# Designing a minibinder for a HEAT repeat protein from Providencia

The binder covers a mostly helical face of its target, a HEAT repeat domain-containing protein from Providencia. Isoleucines, leucines and a phenylalanine form a greasy strip there, bordered by polar side chains. All structures and binding effects described here are model predictions, not experimental findings.

The target sequence: MDKVIVGMLTKLTFRVNDEIKIAAISALGDFKATIEYNDAIIRIIDLCQDPNKEVAVSAINTLSKLSIYFLHSSLPKH

The starting binder, 84 residues long: EEEEELEEEIEELFEEIEELLAELEEKAKTKREKRRVLYLKMQLTLLKARKRFADEEDDPKETLKIIRQEAKAFKREFKELLKA

Backbone model:
């Protein structure tokens, strides 16, 4: 079910409406499962360069959250 | 003047780091190695974002000096990873 949720949120980041983009970006950052989906992370990386400053700042904040989740998932399992 | 030189030096460092990252990505074969490359891309993106908005900080010159230091550290880390 996480795949469907992350996939839908990622698709919403492609909408023209910047308020919808920002909401989807923020939701992706609040959902730890996002780090399991490379395409979602790559989309957030691209959005950090969005010409709309509010979109870019939202993406940067989300990328920071995902980086923390990613670091915790990379901890030694052995 | 000094800020302009600092910005140019940082851009050169970013280009070098991107080349190293491309090499790491090409050599990455396991899922763990590919995930590490993605993490490094995330870190570089965050550093580039700090540079993009450095002018909005209270002391942009000091911010650029910090970014330069972090970029140099990334370059060293990426070179070490390529040796492995």
């Amino acid at each position: 079910m996480d795949k469907v949720i992350v996939g839908m949120l990622t698709k919403l980041t492609f909408r023209v409406n910047d308020e919808i983009k920002i909401a989807a970006i923020s939701a992706l950052g609040d959902f730890k499962a996002t780090i399991e989906y490379n395409d979602a992370i790559i989309r957030i990386i691209d959005l950090c360069q969005d010409p709309n400053k509010e979109v870019a700042v939202s993406a940067i904040n989300t990328l920071s959250k995902l980086s923390i989740y990613f670091l915790h998932s990379s901890l030694p399992k052995h | 003047e000094e800020e302009e030189e600092l910005e140019e030096e940082i851009e050169e460092l970013f280009e070098e780091i991107e080349e190293l990252l491309a090499e790491l990505e090409e050599k990455a074969k396991t899922k763990r190695e590919k995930r590490r490359v993605l993490y490094l891309k995330m870190q570089l993106t965050l550093l580039k974002a700090r540079k993009r908005f450095a002018d909005e900080e209270d002391d942009p010159k000091e911010t650029l000096k910090i970014i330069r230091q972090e970029a140099k550290a990334f370059k060293r880390e990426f070179k070490e990873l390529l040796k492995a």

The binder lays its second helix along this strip, from the target's I35 and F70 at one end, past L63, to K53 at the other. Each design makes a few swaps in the template, meaning the best binder so far, and is compared with it. The starting binder is the first template.

## Along the binding helix

The binder's L46 rests against the target's L63 and S64, its R52 hydrogen-bonds to the backbone of C48 and D50, and its E56 forms a salt bridge with K53. Is it good or bad for binding to swap L to F at position 46, R to E at position 52 and E to D at position 56?

Very bad, the model predicts, and it cannot place the binder reliably. Glutamate cannot donate hydrogen bonds as arginine does and may be repelled by the target's D50, while phenylalanine may crowd the interface. The swaps come together, so none can be singled out.

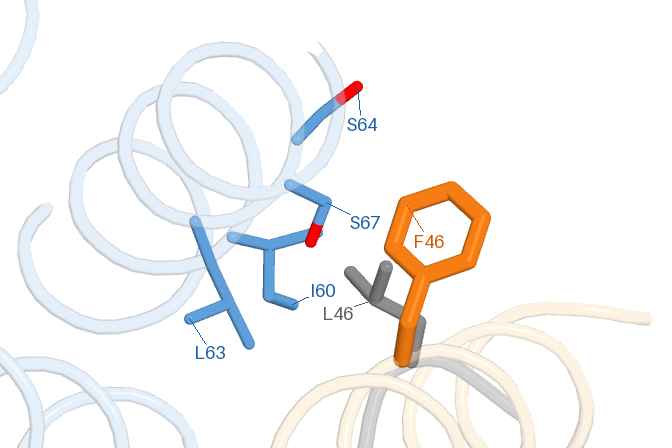
L to F at position 46 near the target's I60, L63, S64 and S67, with the old side chain gray, the new one orange and target residues blue. Throughout, dashed lines are the polar contacts of just the one model drawn; the text follows the consensus of the predictions, so the two can differ.

The binder's M42 nestles among the target's I41, L63, L66, S67 and F70, its L46 meets L63 and S64, and its A49 touches I60. How is binding affected by swapping M to E at position 42, L to F at position 46 and A to Q at position 49?

Very negatively, by prediction, with no dependable bound structure. Burying a charge in the methionine's greasy pocket is probably costly, and the other swaps add bulk where the helices lie close.

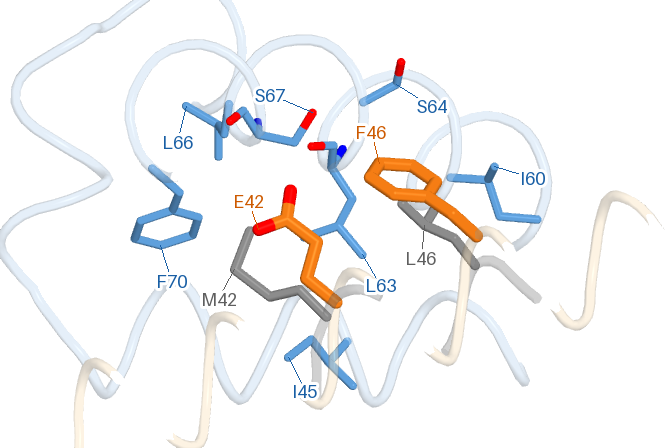
M to E at position 42 and L to F at position 46, with the target's I45, I60, L63, L66 and F70.

The binder's Y39 lies against the target's S67 and F70, and its Q43 hydrogen-bonds to S67. Does swapping Y to Q at position 39 and Q to E at position 43 make a better binder than the template?

No, it is predicted to be a poorer one. The binder's Q39 keeps only the contact with F70, and E43 has no lasting partner. An acid left unpaired beside the interface may be part of the cost.

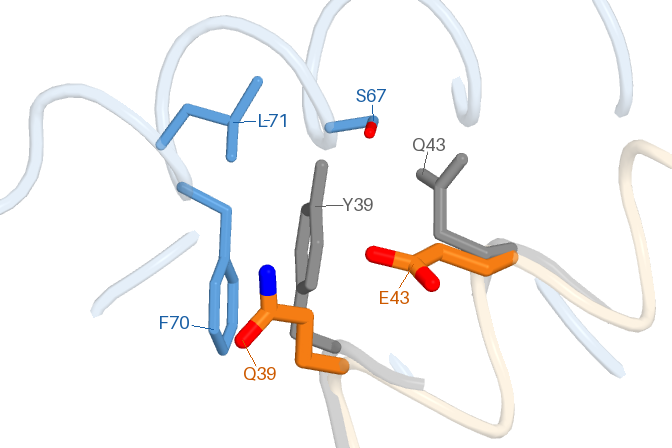
Y to Q at position 39 and Q to E at position 43, beside the target's S67, F70 and L71.

The binder's M42 fills the pocket between the target's I41, L63, L66, S67 and F70, and its F53 leans on K53 and I60. Will the target be bound less tightly after swapping M to I at position 42 and F to L at position 53?

Yes, less tightly, the model predicts. The binder's I42 still touches the target's I41, L63 and F70 but misses L66 and S67, and its L53 loses steady contact altogether. Both replacements are hydrophobic, which suggests that reach and shape matter too.

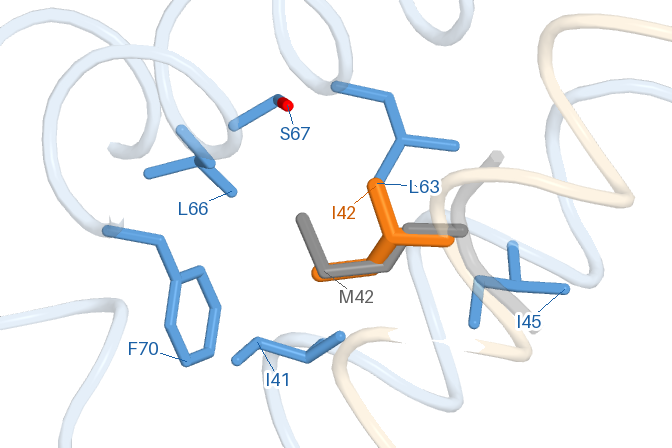
M to I at position 42, among the target's I41, L63, L66, S67 and F70.

The binder's I10 is away from the interface, its T45 touches the target's I45, C48 and L63, and its E56 pairs with K53. Is it correct that swapping I to N at position 10, T to A at position 45 and E to D at position 56 outperforms the template?

Incorrect; predicted binding is on par, and the template stays. The binder's A45 touches only the target's I45, the shorter D56 loses the salt bridge, and R35 drops a hydrogen bond to the target's N38. These contacts seem dispensable, perhaps because exposed polar groups do nearly as well in water.

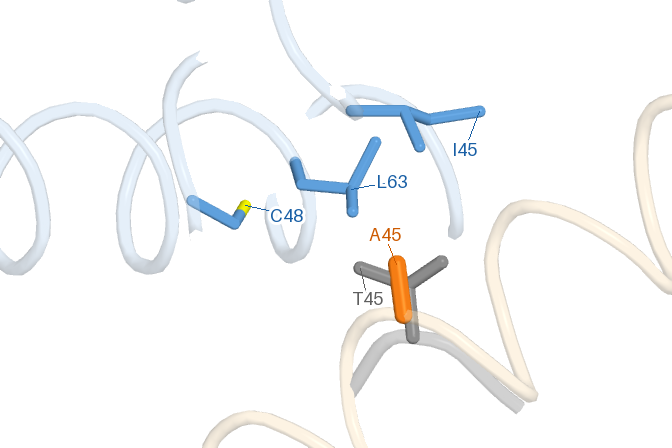
T to A at position 45, facing the target's I45, C48 and L63.

## The ends of the strip and the ground between

The binder's R32 has no regular partner on the target, while its Y39 meets the target's S67 and F70. Is swapping R to N at position 32 and Y to E at position 39 good or bad for binding?

Bad, according to the model. The binder's N32 also makes no contact, and E39 retains only F70. A negative charge beside that nonpolar ring is a plausible cause, though losing the arginine could contribute.

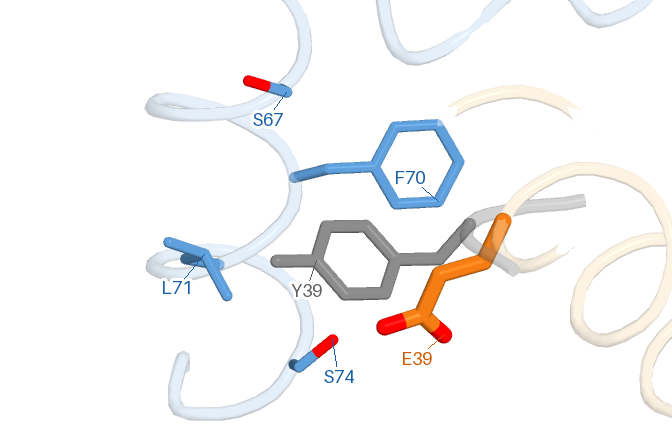
Y to E at position 39, near the target's S67, F70, L71 and S74.

The binder's L38 sits against the target's N38, I41 and F70, its L46 against L63 and S64, and its R52 bonds to the backbone of C48 and D50. What happens to binding on swapping L to Y at position 38, L to E at position 46 and R to P at position 52?

It is predicted to suffer badly, and the binder's position becomes uncertain. Tyrosine may be too bulky, glutamate puts a charge against the target's L63, and proline both gives up the hydrogen bonds and tends to break helices.

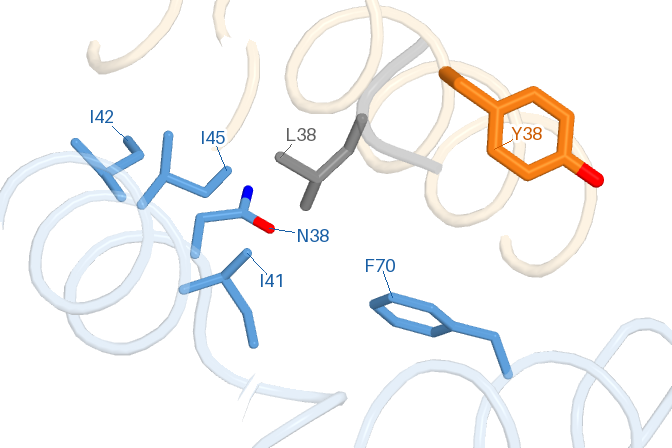
L to Y at position 38, with the target's N38, I41, I42, I45 and F70.

The binder's R35 hydrogen-bonds to the target's N38 and the backbone of I35, and lies against F70. Its A49 touches the target's I60, and its F53 touches K53 and I60. Is the version with R to K at position 35, A to I at position 49 and F to I at position 53 a better binder?

No, it is expected to be far poorer, and no trustworthy complex emerges. Lysine keeps the charge but lacks arginine's flat, many-armed hydrogen-bonding tip. Isoleucine may also be too large at position 49 and too short at position 53.

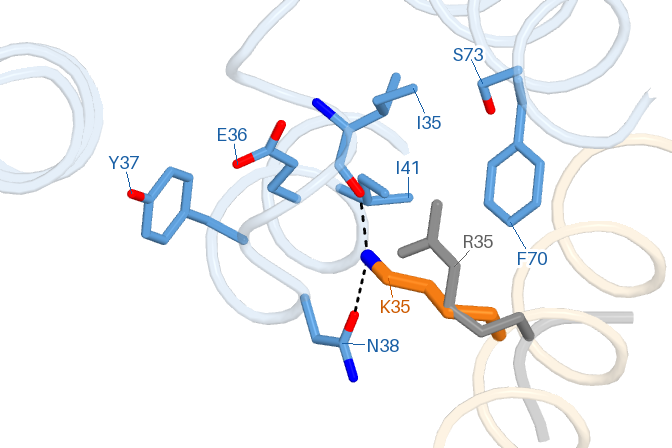
R to K at position 35, near the target's I35, N38, I41 and F70.

The binder's T45 meets the target's I45, C48 and L63, while its Q69, in the third helix, is off the interface. Will the target be held less tightly after swapping T to A at position 45 and Q to A at position 69?

No, about equally tightly in the prediction, and the template is kept. The binder's A45 again touches only the target's I45, and A69 makes no contact. A small side chain appears to be enough at position 45.

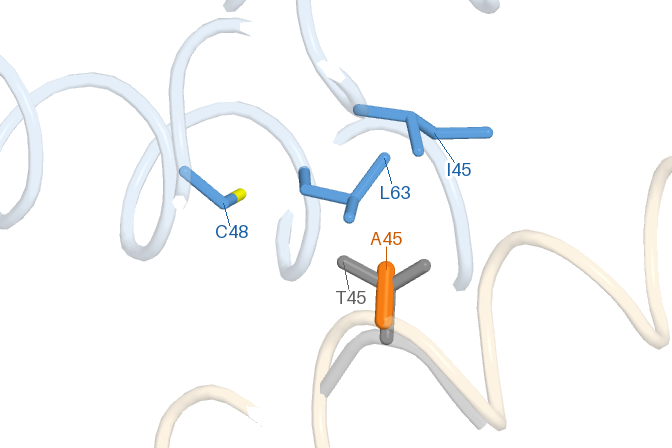
T to A at position 45, opposite the target's I45, C48 and L63.

The binder's R35 engages the target's I35, N38 and F70, its T45 meets I45, C48 and L63, and its E56 pairs with K53. Is it correct to say that swapping R to M at position 35, T to L at position 45 and E to A at position 56 improves on the template?

Incorrect; it is predicted to underperform by a wide margin, with no clear binding position. Since the salt bridge seemed dispensable earlier, the likelier causes are methionine's inability to replace arginine's hydrogen bonds and crowding by leucine.

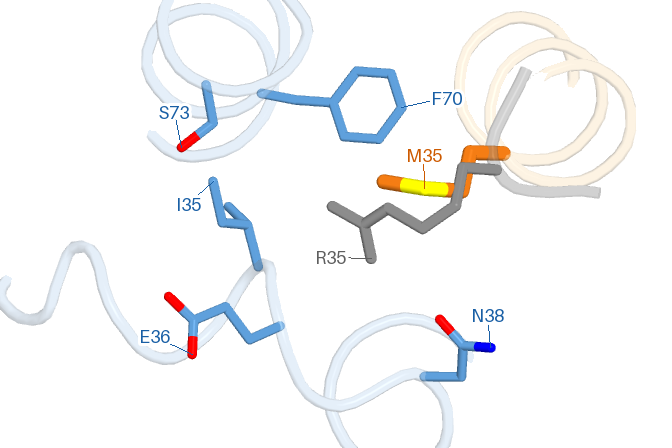
R to M at position 35, with the target's I35, N38, F70 and S73.

The binder's R35 bonds to the target's I35 and N38 beside F70, its R52 to the backbone of C48 and D50, and its E56 to K53. Good or bad for binding: R to M at position 35, R to Y at position 52 and E to F at position 56?

Very bad, by prediction, and the model settles on no convincing complex. Polar attachments at both ends of the strip go at once, and greasier side chains apparently cannot stand in for them.

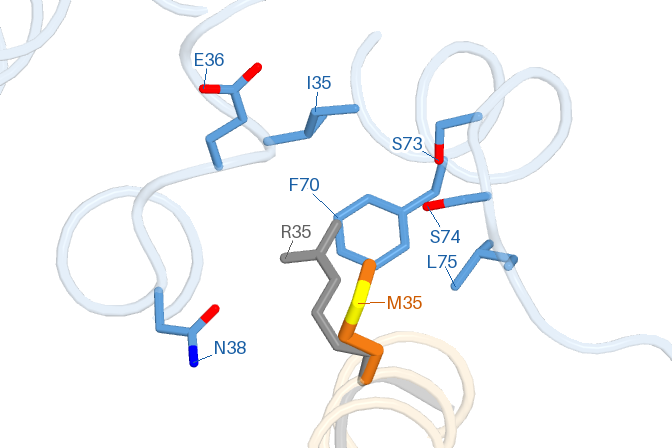
R to M at position 35, near the target's I35, N38, F70 and L75.

## The binder's outer surface and the central pocket

The binder's K51, in the second helix, and K65 and E70, in the third, make no steady contact with the target. How is binding affected by swapping K to N at position 51, K to R at position 65 and E to R at position 70?

Positively, the model predicts, and this design becomes the template. None of the new residues holds on to the target either, so the contacts do not explain the gain. A change in the binder's overall charge or helix packing is possible.

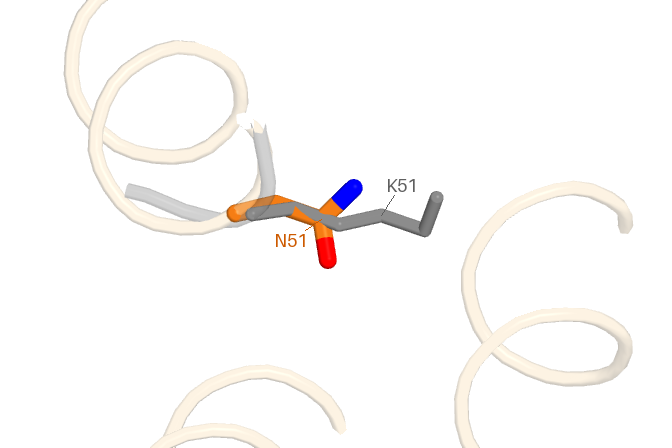
K to N at position 51, with no target residue near enough to be drawn.

The binder's M42 is surrounded by the target's I41, L63, L66, S67 and F70, and its E56 pairs with K53. Does swapping M to W at position 42 and E to A at position 56 give a better binder than the new template?

No, a much poorer one is predicted. The binder's W42 keeps the pocket contacts and even adds hydrogen bonds to S67 and the backbone of L63, while A56 loses the salt bridge. Elsewhere, the binder's L38 trades the target's F70 for I42, and its F53 leaves I60. The large ring may be levering the helix out of place, so extra bonds need not mean a better fit.

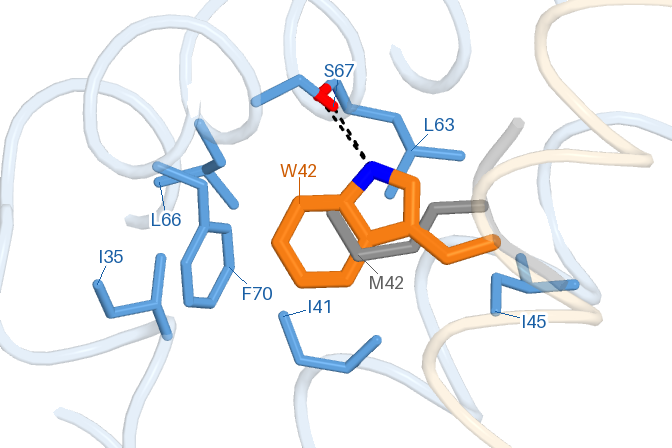
M to W at position 42, among the target's I41, L63, L66, S67 and F70.

In this template, the binder's Y39 touches the target's F70 and L71, and its T45 touches I45, C48 and L63. Will the target be bound less tightly after swapping Y to F at position 39 and T to K at position 45?

Yes, far less tightly in the model. The binder's F39 keeps only F70, and K45 has the same neighbors as the threonine did. The tyrosine loses just a hydroxyl, so a long, charged lysine pressed into a nonpolar patch is the likelier cause.

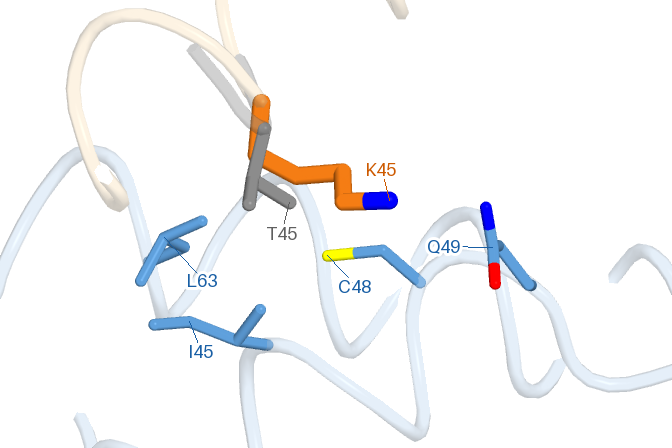
T to K at position 45, against the target's I45, C48, Q49 and L63.

## Around the target's I60 and F70

The binder's A22, in the first helix, is off the interface, and its A49 rests on the target's I60. Is it correct that swapping A to V at position 22 and A to G at position 49 outperforms the template?

Correct; it is predicted to bind better, and both swaps are carried forward. The binder's V22 stays clear of the target and G49 only grazes I60, but F53 gains a contact with the target's V57. Removing a methyl group may let the helix settle closer, in keeping with the poor showing of designs with larger residues there. The valine could also help within the binder's fold.

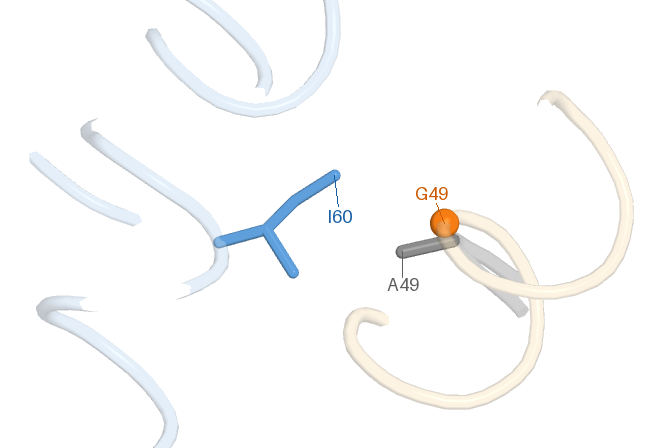
A to G at position 49, opposite the target's I60.

The binder's E2 has no target partner, its K31 brushes the target's H78, and its Y39 now lies against F70 alone. Is it good or bad for binding to swap E to I at position 2, K to E at position 31 and Y to G at position 39?

Neither, the model predicts, so the template stands. The binder's I2 and E31 make no lasting contact, and G39 hardly reaches the target's F70. The binder's Q43 loses its bond to S67, while its K41 picks up the target's I45. The tyrosine ring seems optional, so the earlier setbacks involving position 39 more likely reflect the incoming residues or the accompanying swaps.

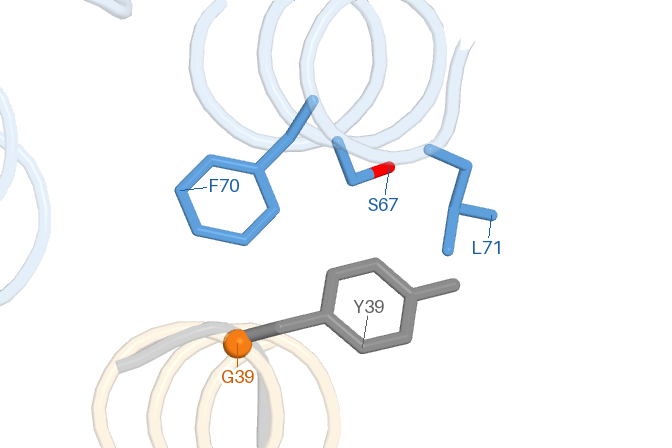
Y to G at position 39, near the target's S67, F70 and L71.

The binder's R35 engages the target's I35, N38 and F70, its T45 meets I45, C48 and L63, and its F53 covers K53, V57 and I60. How does binding respond to R to E at position 35, T to V at position 45 and F to K at position 53?

Very negatively, by prediction, with no credible bound arrangement. Glutamate cannot donate a hydrogen bond to the target's backbone, and lysine brings a positive charge to a greasy patch beside the target's own K53. Valine, close to threonine in shape, is the least likely culprit.

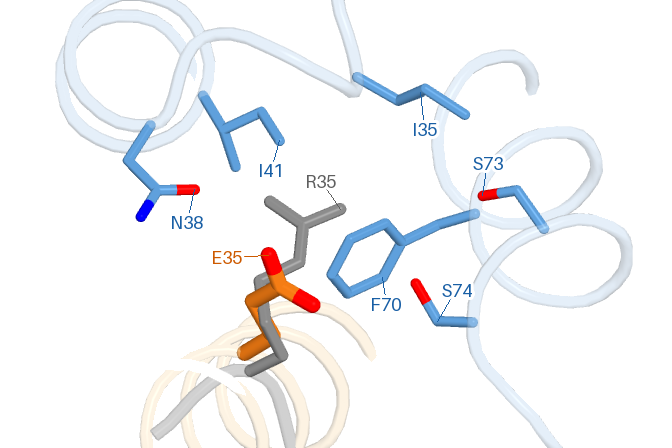
R to E at position 35, with the target's I35, N38, I41 and F70.

## The interface as a whole

The best design carries A to V at position 22, A to G at position 49, K to N at position 51, K to R at position 65 and E to R at position 70. It is predicted to bind far better than the starting binder, with a confidently modelled interface.

Its sequence: EEEEELEEEIEELFEEIEELLVELEEKAKTKREKRRVLYLKMQLTLLKGRNRFADEEDDPKETLRIIRQRAKAFKREFKELLKA

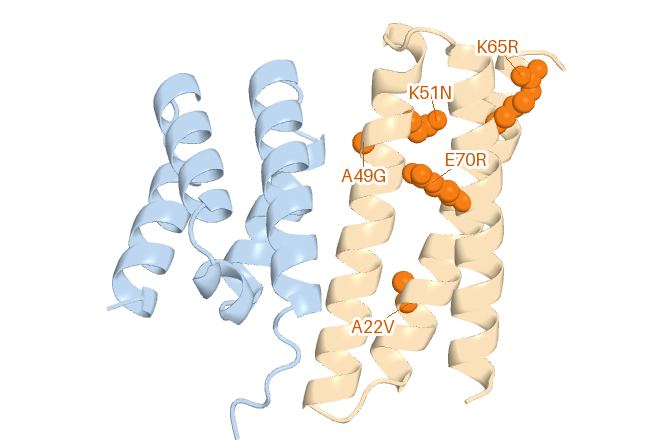
The final complex, with the target pale blue, the binder pale orange and the side chains that differ from the start as orange spheres.

The predictions favor a hydrophobic center held at both ends by arginines, though the swaps always come in groups and each position's role is an inference. On the binder, they favor a long, flexible methionine at position 42 for the pocket beside the target's L63, L66 and F70, flanked by leucines at positions 38 and 46. Phenylalanine at position 53 suits the target's V57 and I60. The binder's R35 and R52 donate hydrogen bonds to the target's backbone, and every design that replaces either scores far worse in the model.

The binder's position 45 appears to want a small, uncharged residue, and position 49 little or no side chain. Its Y39 ring, Q43 hydrogen bond and E56 salt bridge look less essential. The predictions argue against charges facing the greasy strip, acids beside the target's S67 and F70, extra bulk where the helices meet, and proline in the binding helix.